The target is elongation factor P.

Target sequence: MRLLLPAAMILLAAWPAEAQRGGPHDGTYVGHRVQECRRSGRSGAQLLTAEVHGATMTIPGFPGDRPMEASIDAGGAVRMPRLGTFGEGTGQIFEGPNNARRFTGSHPGRNDCQLTYDLLRRSPGRR

Starting minibinder sequence: SYVFKTVDEARAFLQKAVAEAKANGGKYSPETAALLKKLIAAYRKSIKEGEKQGADKKFAKMVKRVVDALEKGEDLSNEDVELLVLFYGAIRAN

Computed backbone of the complex, before any changes:
């Protein structure tokens, strides 16, 4: 009886569907978030690690806050929810040589201030 | 008092230092070594202060490792240099 191989192939196909949820931007991003104000310049650098899995970038909040979940579109554009007194943010994941990724983005704030991000992917995600 | 005015100046110096070490068996010229000593001290001070303020432990550990490799004259990748440049941007923001 050799009917088992087709059934095993069907079952194995179901498992790859979960692995296909991973995206080309997956991985661990490290860098900083800085407050930039027109009057006072750059201050308050916070070193952080963000995680990308599929269409979501999980970014640390302020101390004591939950992480925020940012969305990533097909072109690598990132939309971030509000953070503290800073409004909804936007950003972009840039591709470079050797499968490199860099995220930059910002949230607007009051008094001509904004939060800005600059993160490098150090560890690509697993599929 | 910053060692370099810009992150681009820091990148250019780090690239030069890595090339010197690669060409000379992990050794730096006296001029490069002197400036590198100041830069490494700035990195280590900033890492120490960041750890007191609850900086991300993964990032701090990565930078420490790369700073140690730089001091020893080990061959750094372009990714390692860019990590140091990125962290220098954080130093200048504080």
């Amino acid at each position: 009886m050799r009917l088992l191989l087709p059934a095993a192939m069907i079952l194995l196909a179901a498992w790859p569907a979960e692995a296909q949820r991973g995206g080309p931007h997956d991985g661990t991003y490290v860098g900083h978030r800085v407050q930039e104000c027109r009057r006072s310049g750059r201050s308050g650098a916070q070193l952080l690690t963000a995680e990308v899995h599929g269409a979501t970038m999980t970014i640390p909040g302020f101390p004591g806050d939950r992480p925020m979940e940012a969305s990533i579109d097909a072109g690598g554009a990132v939309r971030m929810p509000r953070l503290g007194t800073f409004g909804e943010g936007t950003g972009q994941i840039f591709e470079g040589p050797n499968n490199a990724r860099r995220f930059t983005g910002s949230h607007p704030g009051r008094n001509d201030c904004q939060l800005t991000y600059d993160l490098l992917r150090r560890s690509p995600g697993r599929r | 008092s910053y060692v370099f005015k810009t992150v681009d100046e820091a990148r250019a110096f780090l690239q030069k230092a890595v090339a010197e070490a690669k060409a000379n068996g992990g050794k730096y010229s006296p001029e490069t070594a002197a400036l590198l000593k100041k830069l490494i001290a700035a990195y280590r001070k900033s890492i120490k202060e960041g750890e007191k303020q609850g900086a991300d432990k993964k990032f701090a550990k990565m930078v420490k490792r790369v700073v140690d490799a730089l001091e020893k004259g080990e061959d750094l990748s372009n990714e390692d240099v860019e990590l140091l440049v990125l962290f220098y941007g954080a130093i200048r923001a504080n």

All structures and binding effects here are computed, not measured, and may be mistaken.

The first variant combines E79D and L83S in the binder's fourth helix. Both original residues meet target R122, E79 through a backbone hydrogen bond and L83 by packing against it. This variant's predicted grip on the target is far looser than the starting design's, and neither change is kept. No reliable bound structure emerges. Serine may be too small and polar to replace leucine beside R122, but the effects of the two changes cannot be separated.

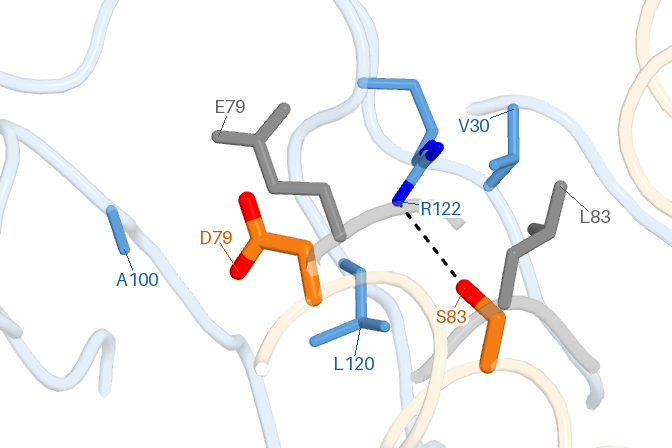
E79D and L83S near target V30, A100, L120 and R122, with old side chains gray, new ones orange and target residues blue. Throughout, dashed lines are the polar contacts of just the one model drawn; only those that persist from model to model count as bonds in the text.

The next variant pairs F59Y in helix 3 with A93M in helix 4. F59 lies against target V30, G31 and L47, while A93 touches target V34. The pair is a predicted gain for binding and gives the best design so far. Y59 keeps the same neighbours, whereas M93 holds on to V34 and also reaches target H32, R42 and A45. Methionine's longer reach is a plausible cause, although neither change is tested alone.

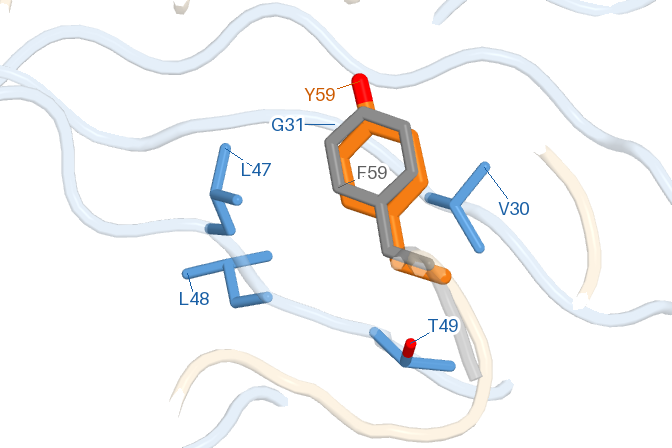
F59Y with target V30, G31, L47, L48 and T49.

E79P puts proline where the binder makes its backbone hydrogen bond to target R122. Model output for E79P: severely impaired binding compared with the best design so far. The complex is too uncertain to read contacts from. Proline restricts the backbone and lacks an amide hydrogen, so it may disturb the local geometry that this bond needs.

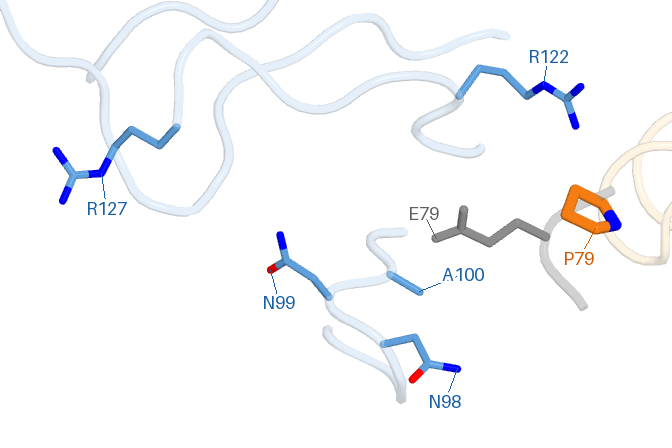
E79P with target N98, N99, A100, R122 and R127.

E82F replaces a helix 4 glutamate that forms a salt bridge with target R102. For this variant, we'd expect much weaker binding than for the best design so far. The binder finds no convincing position on the target. A likely reason is that phenylalanine adds bulk while removing the negative charge that complements the arginine.

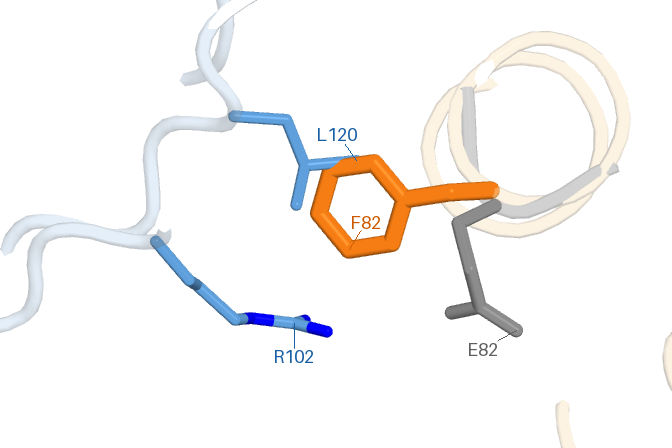
E82F with target R102 and L120, the variant overlaid on the earlier design's pose.

L86I changes a helix 4 leucine that nestles among target G31, H32, D118 and L120. The variant is predicted to engage the target far less strongly than the best design so far. Its placement is unresolved, so the explanation is a guess from chemistry. Isoleucine matches leucine in size but branches nearer the backbone, which may suit both the helix and this patch less well.

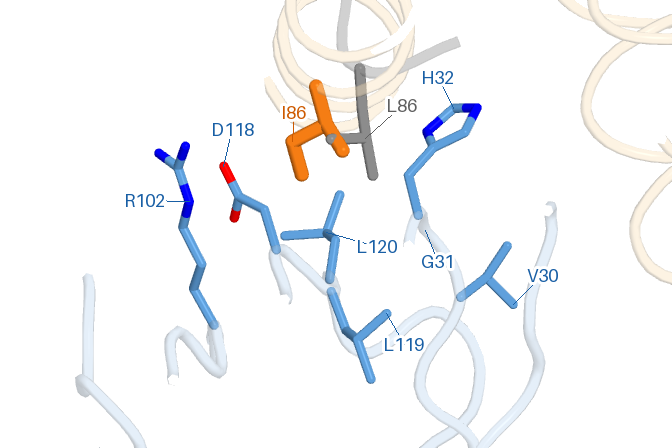
L86I with target V30, G31, H32, R102, D118 and L120.

A55N and L86A come together next. A55, in a binder loop, only grazes target L47, while L86 covers the patch around target H32 and L120. The combination is a large predicted loss for binding, and no dependable interface is modelled. Alanine would leave much of that patch uncovered, which fits the sensitivity seen with L86I, though A55N may also contribute.

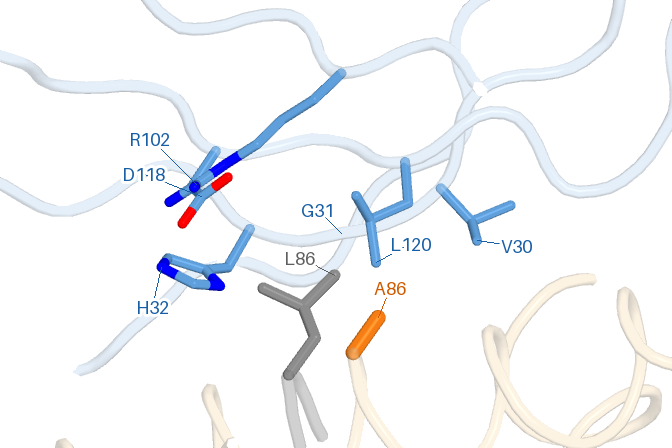
L86A with target V30, G31, H32, R102, D118 and L120.

D80Y exchanges the helix 4 aspartate that forms a salt bridge with target R122 for tyrosine. The model reports greatly impaired binding relative to the best design so far, and it cannot place the variant with confidence. A large neutral ring presumably fails to replace the attraction between a carboxylate and the arginine.

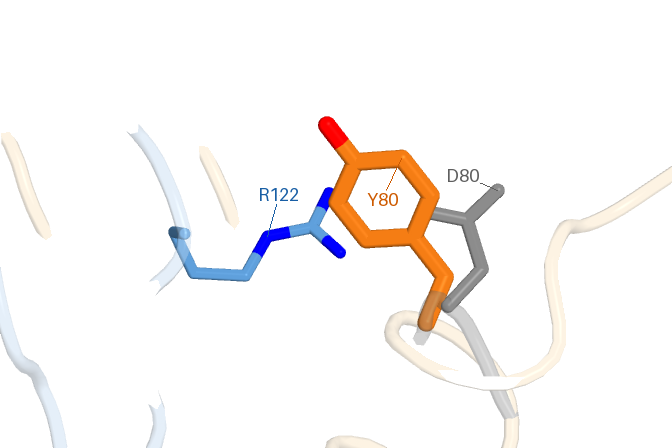
D80Y with target R122, the variant overlaid on the earlier design's pose.

D56N alters a binder loop residue that rests on target L48 and T49 and hydrogen bonds to both the backbone and the side chain of T49. We'd expect this variant to bind far more weakly than the best design so far. There is no trustworthy structure to inspect. Asparagine keeps the shape of aspartate but loses the charge and swaps an acceptor oxygen for a donor group, which probably upsets the bonding to T49.

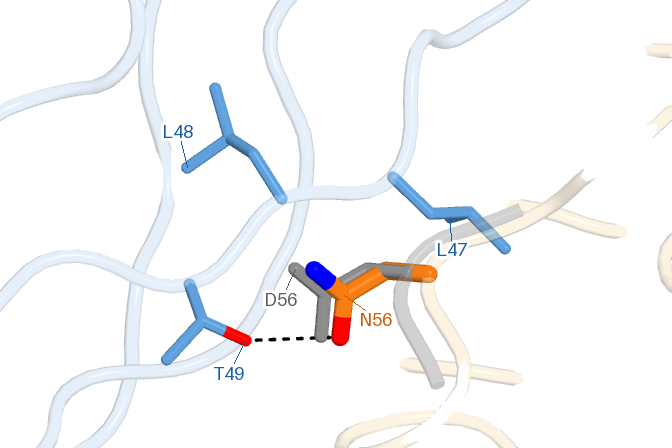
D56N with target L47, L48 and T49.

A60L enlarges a helix 3 alanine that has no consistent contact with the target. The variant is predicted to engage the target far more strongly and becomes the best design so far, with F59Y and A93M still in place. L60 now reaches target L47, and binder D56 also comes into contact with that residue. Leucine against leucine likely buries more nonpolar surface next to binder Y59, and it may help seat the nearby loop.

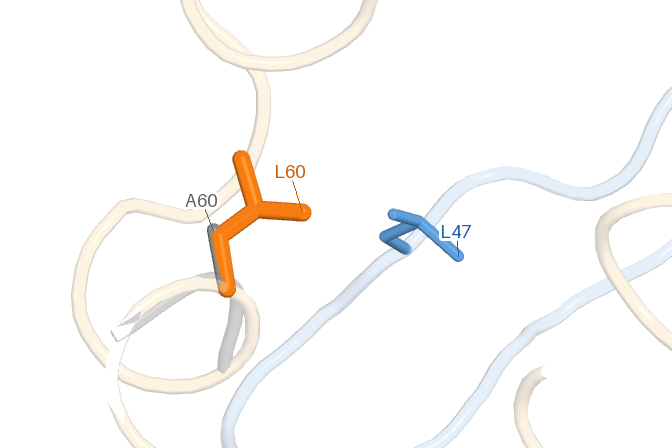
A60L with target L47.

A55Q lengthens the binder loop residue that just brushes target L47. The variant's modelled grip on the target is tighter than before, so the change joins the best design so far. Q55 lies against L47 and hydrogen bonds to the target backbone at A45 and L47. Glutamine appears long enough to bring its amide to those backbone groups while its methylenes contribute packing.

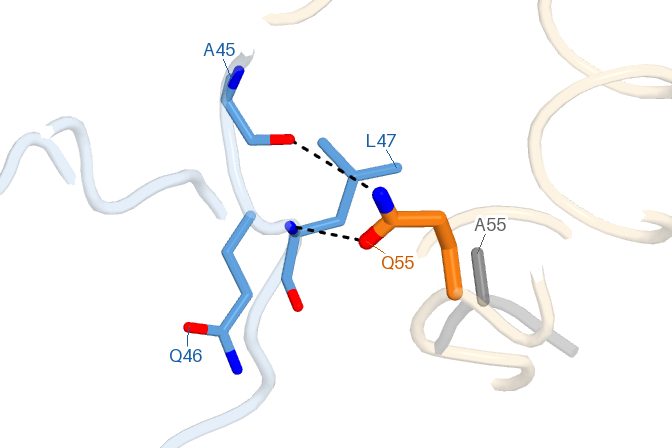
A55Q with target A45, Q46 and L47.

The following variant carries L60F and E82K. Binder L60 sits against target L47, and binder E82 pairs with target R102. Together the changes are a heavy computed loss for binding, with no well-defined complex. Lysine would put a positive charge beside the arginine, and phenylalanine might crowd L47. The E82F result makes the missing acid a reasonable suspect, but the effect of L60F alone is unknown.

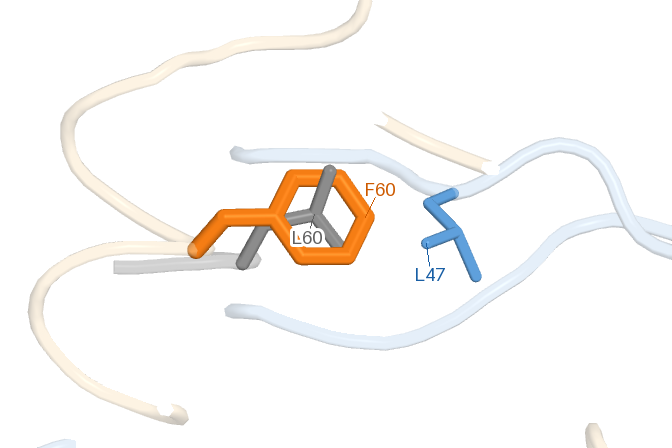
L60F with target L47, the variant overlaid on the earlier design's pose.

D80Y is now made in the design that includes A60L and A55Q, where D80 still forms its salt bridge with target R122. Model output for D80Y: impaired binding compared with the best design so far. This time contacts can be read, and Y80 leans on target R126. Binder L83 loses touch with R122, while binder E79 trades its hydrogen bond to R122 for packing against target R122 and S123 and a bond to the S123 backbone. These contacts apparently do not repay the lost ones. The drop is milder than for the earlier D80Y variant, perhaps because the added contacts around target L47 hold the binder in place.

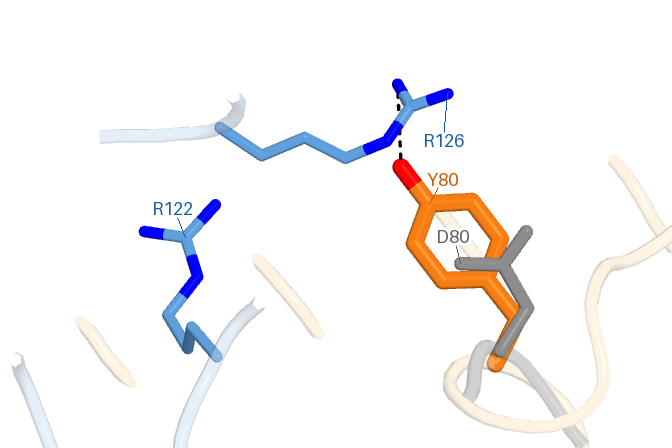
D80Y with target R122 and R126.

M93L swaps the methionine at the end of helix 4, which touches target H32, V34, R42 and A45. For this variant, we'd expect binding on par with the best design so far, and M93 stays. L93 gives up H32 but keeps the other neighbours. That particular contact therefore seems dispensable, and either sizeable nonpolar side chain appears to serve.

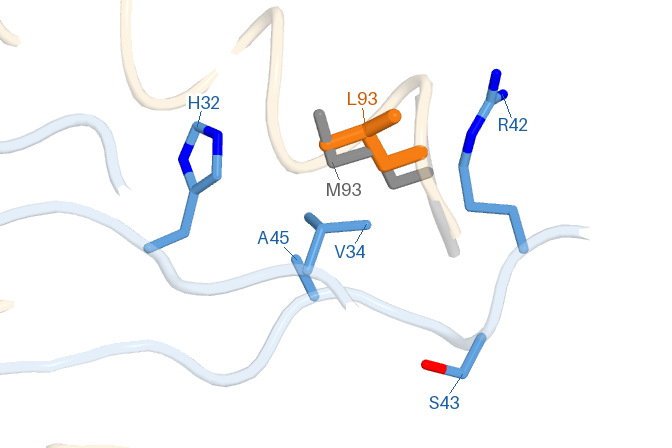
M93L with target H32, V34, R42, S43 and A45.

D56Y replaces the loop aspartate that now contacts target L47, L48 and T49 and hydrogen bonds to T49. The variant is predicted to engage the target much less strongly than the best design so far, and its docking is uncertain. Tyrosine may simply be too large. Since the similarly shaped asparagine also fares badly in place of aspartate, however, loss of the carboxylate is the simpler shared explanation.

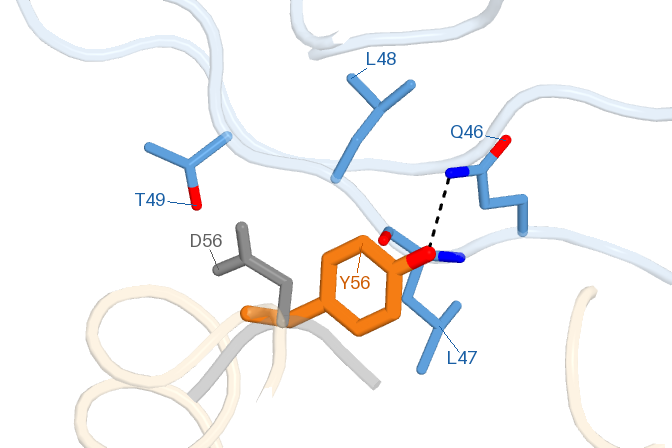
D56Y with target Q46, L47, L48 and T49.

E82V puts a small branched side chain in place of the glutamate paired with target R102. The variant's computed grip on the target is far looser than that of the best design so far. V82 settles against target L120 and R122, but the salt bridge is gone, as is the backbone hydrogen bond between binder E79 and R122. Nonpolar packing seems a poor substitute for the charge pair, in line with the other variants at this position.

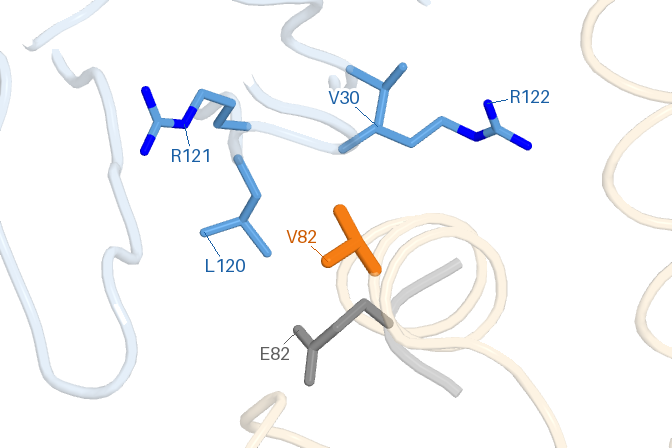
E82V with target V30, L120, R121 and R122, the old binder overlaid on the new pose.

D80K reverses the charge of the aspartate that pairs with target R122. The change is a large predicted loss for binding, and no credible binding mode is found. Lysine would be expected to repel the arginine. Together with both D80Y variants, this suggests that the position needs a negative charge.

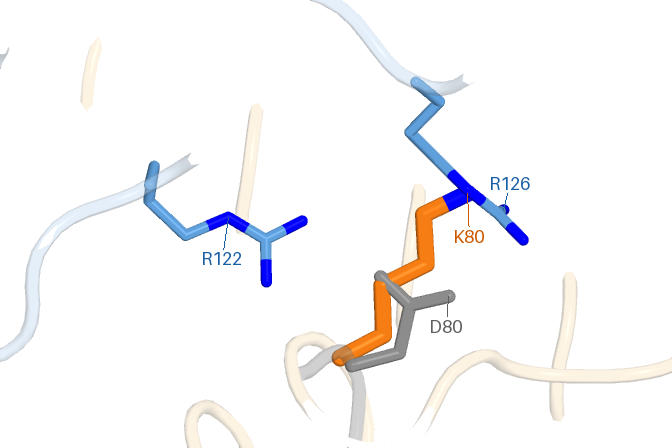
D80K with target R122 and R126, the variant overlaid on the earlier design's pose.

L83P introduces proline at the helix 4 leucine that lies against target R122. The model gives sharply impaired binding compared with the best design so far and leaves the arrangement of the two chains in doubt. Proline may distort the helix. It also removes the leucine's packing surface, a loss shared with the earlier variant containing L83S.

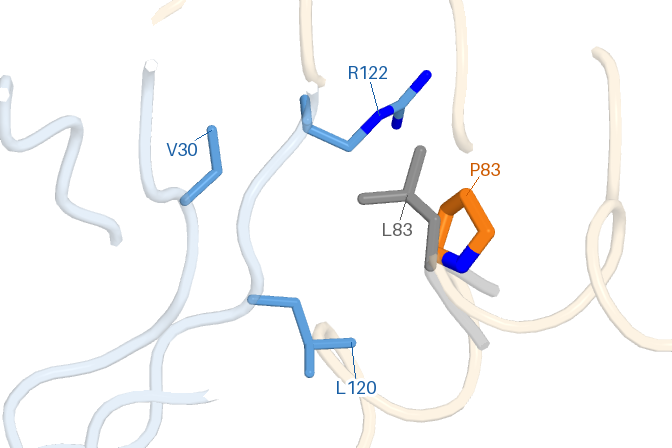
L83P with target V30, L120 and R122.

The best design overall carries A55Q, F59Y, A60L and A93M. It is predicted to bind far better than the starting design, and its interface is modelled with confidence.

Final sequence: SYVFKTVDEARAFLQKAVAEAKANGGKYSPETAALLKKLIAAYRKSIKEGEKQGQDKKYLKMVKRVVDALEKGEDLSNEDVELLVLFYGAIRMN

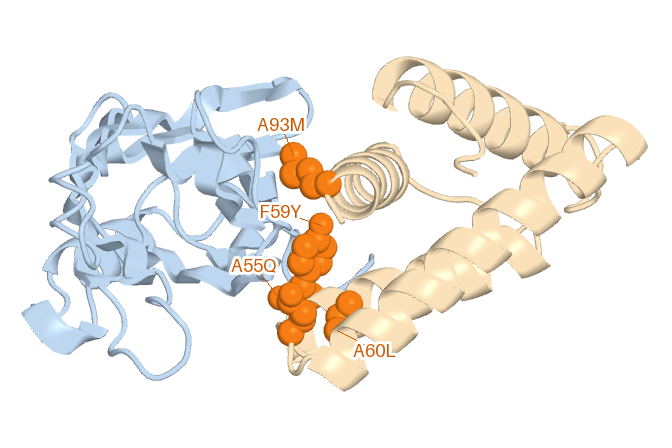
The whole final complex, with the target pale blue, the binder pale orange and the side chains that differ from the start shown as orange spheres.

The predictions favor a binder that combines nonpolar packing with hydrogen bonds along the target strand containing L47 and T49. Leucine at binder position 60 gives the largest gain from a single change, and glutamine at 55 adds bonds to the target backbone. Position 56 does best as aspartate, bonded to T49. An aromatic ring at 59 covers target V30, G31 and L47, and methionine or leucine at 93 reaches target V34, R42 and A45, although the separate benefits of F59Y and A93M are unknown.

Along helix 4, the predictions favor acids facing the target's arginines, with D80 opposite R122 and E82 opposite R102. They also favor keeping binder E79 and L83 beside R122, and leucine at 86 against target H32, D118 and L120. Binder K58 pairs with target E51, binder M62 touches target V30 and R122, and binder A90 meets target H32, but no variant tests these positions.

The changes to avoid, on these predictions, are removing or reversing the charge at binder positions 56, 80 and 82, and placing proline at 79 or 83. Even conservative swaps such as D56N and L86I carry a large computed cost. The variants that come out ahead leave the established contacts intact and extend alanines with little or no target contact into side chains that reach farther across its surface.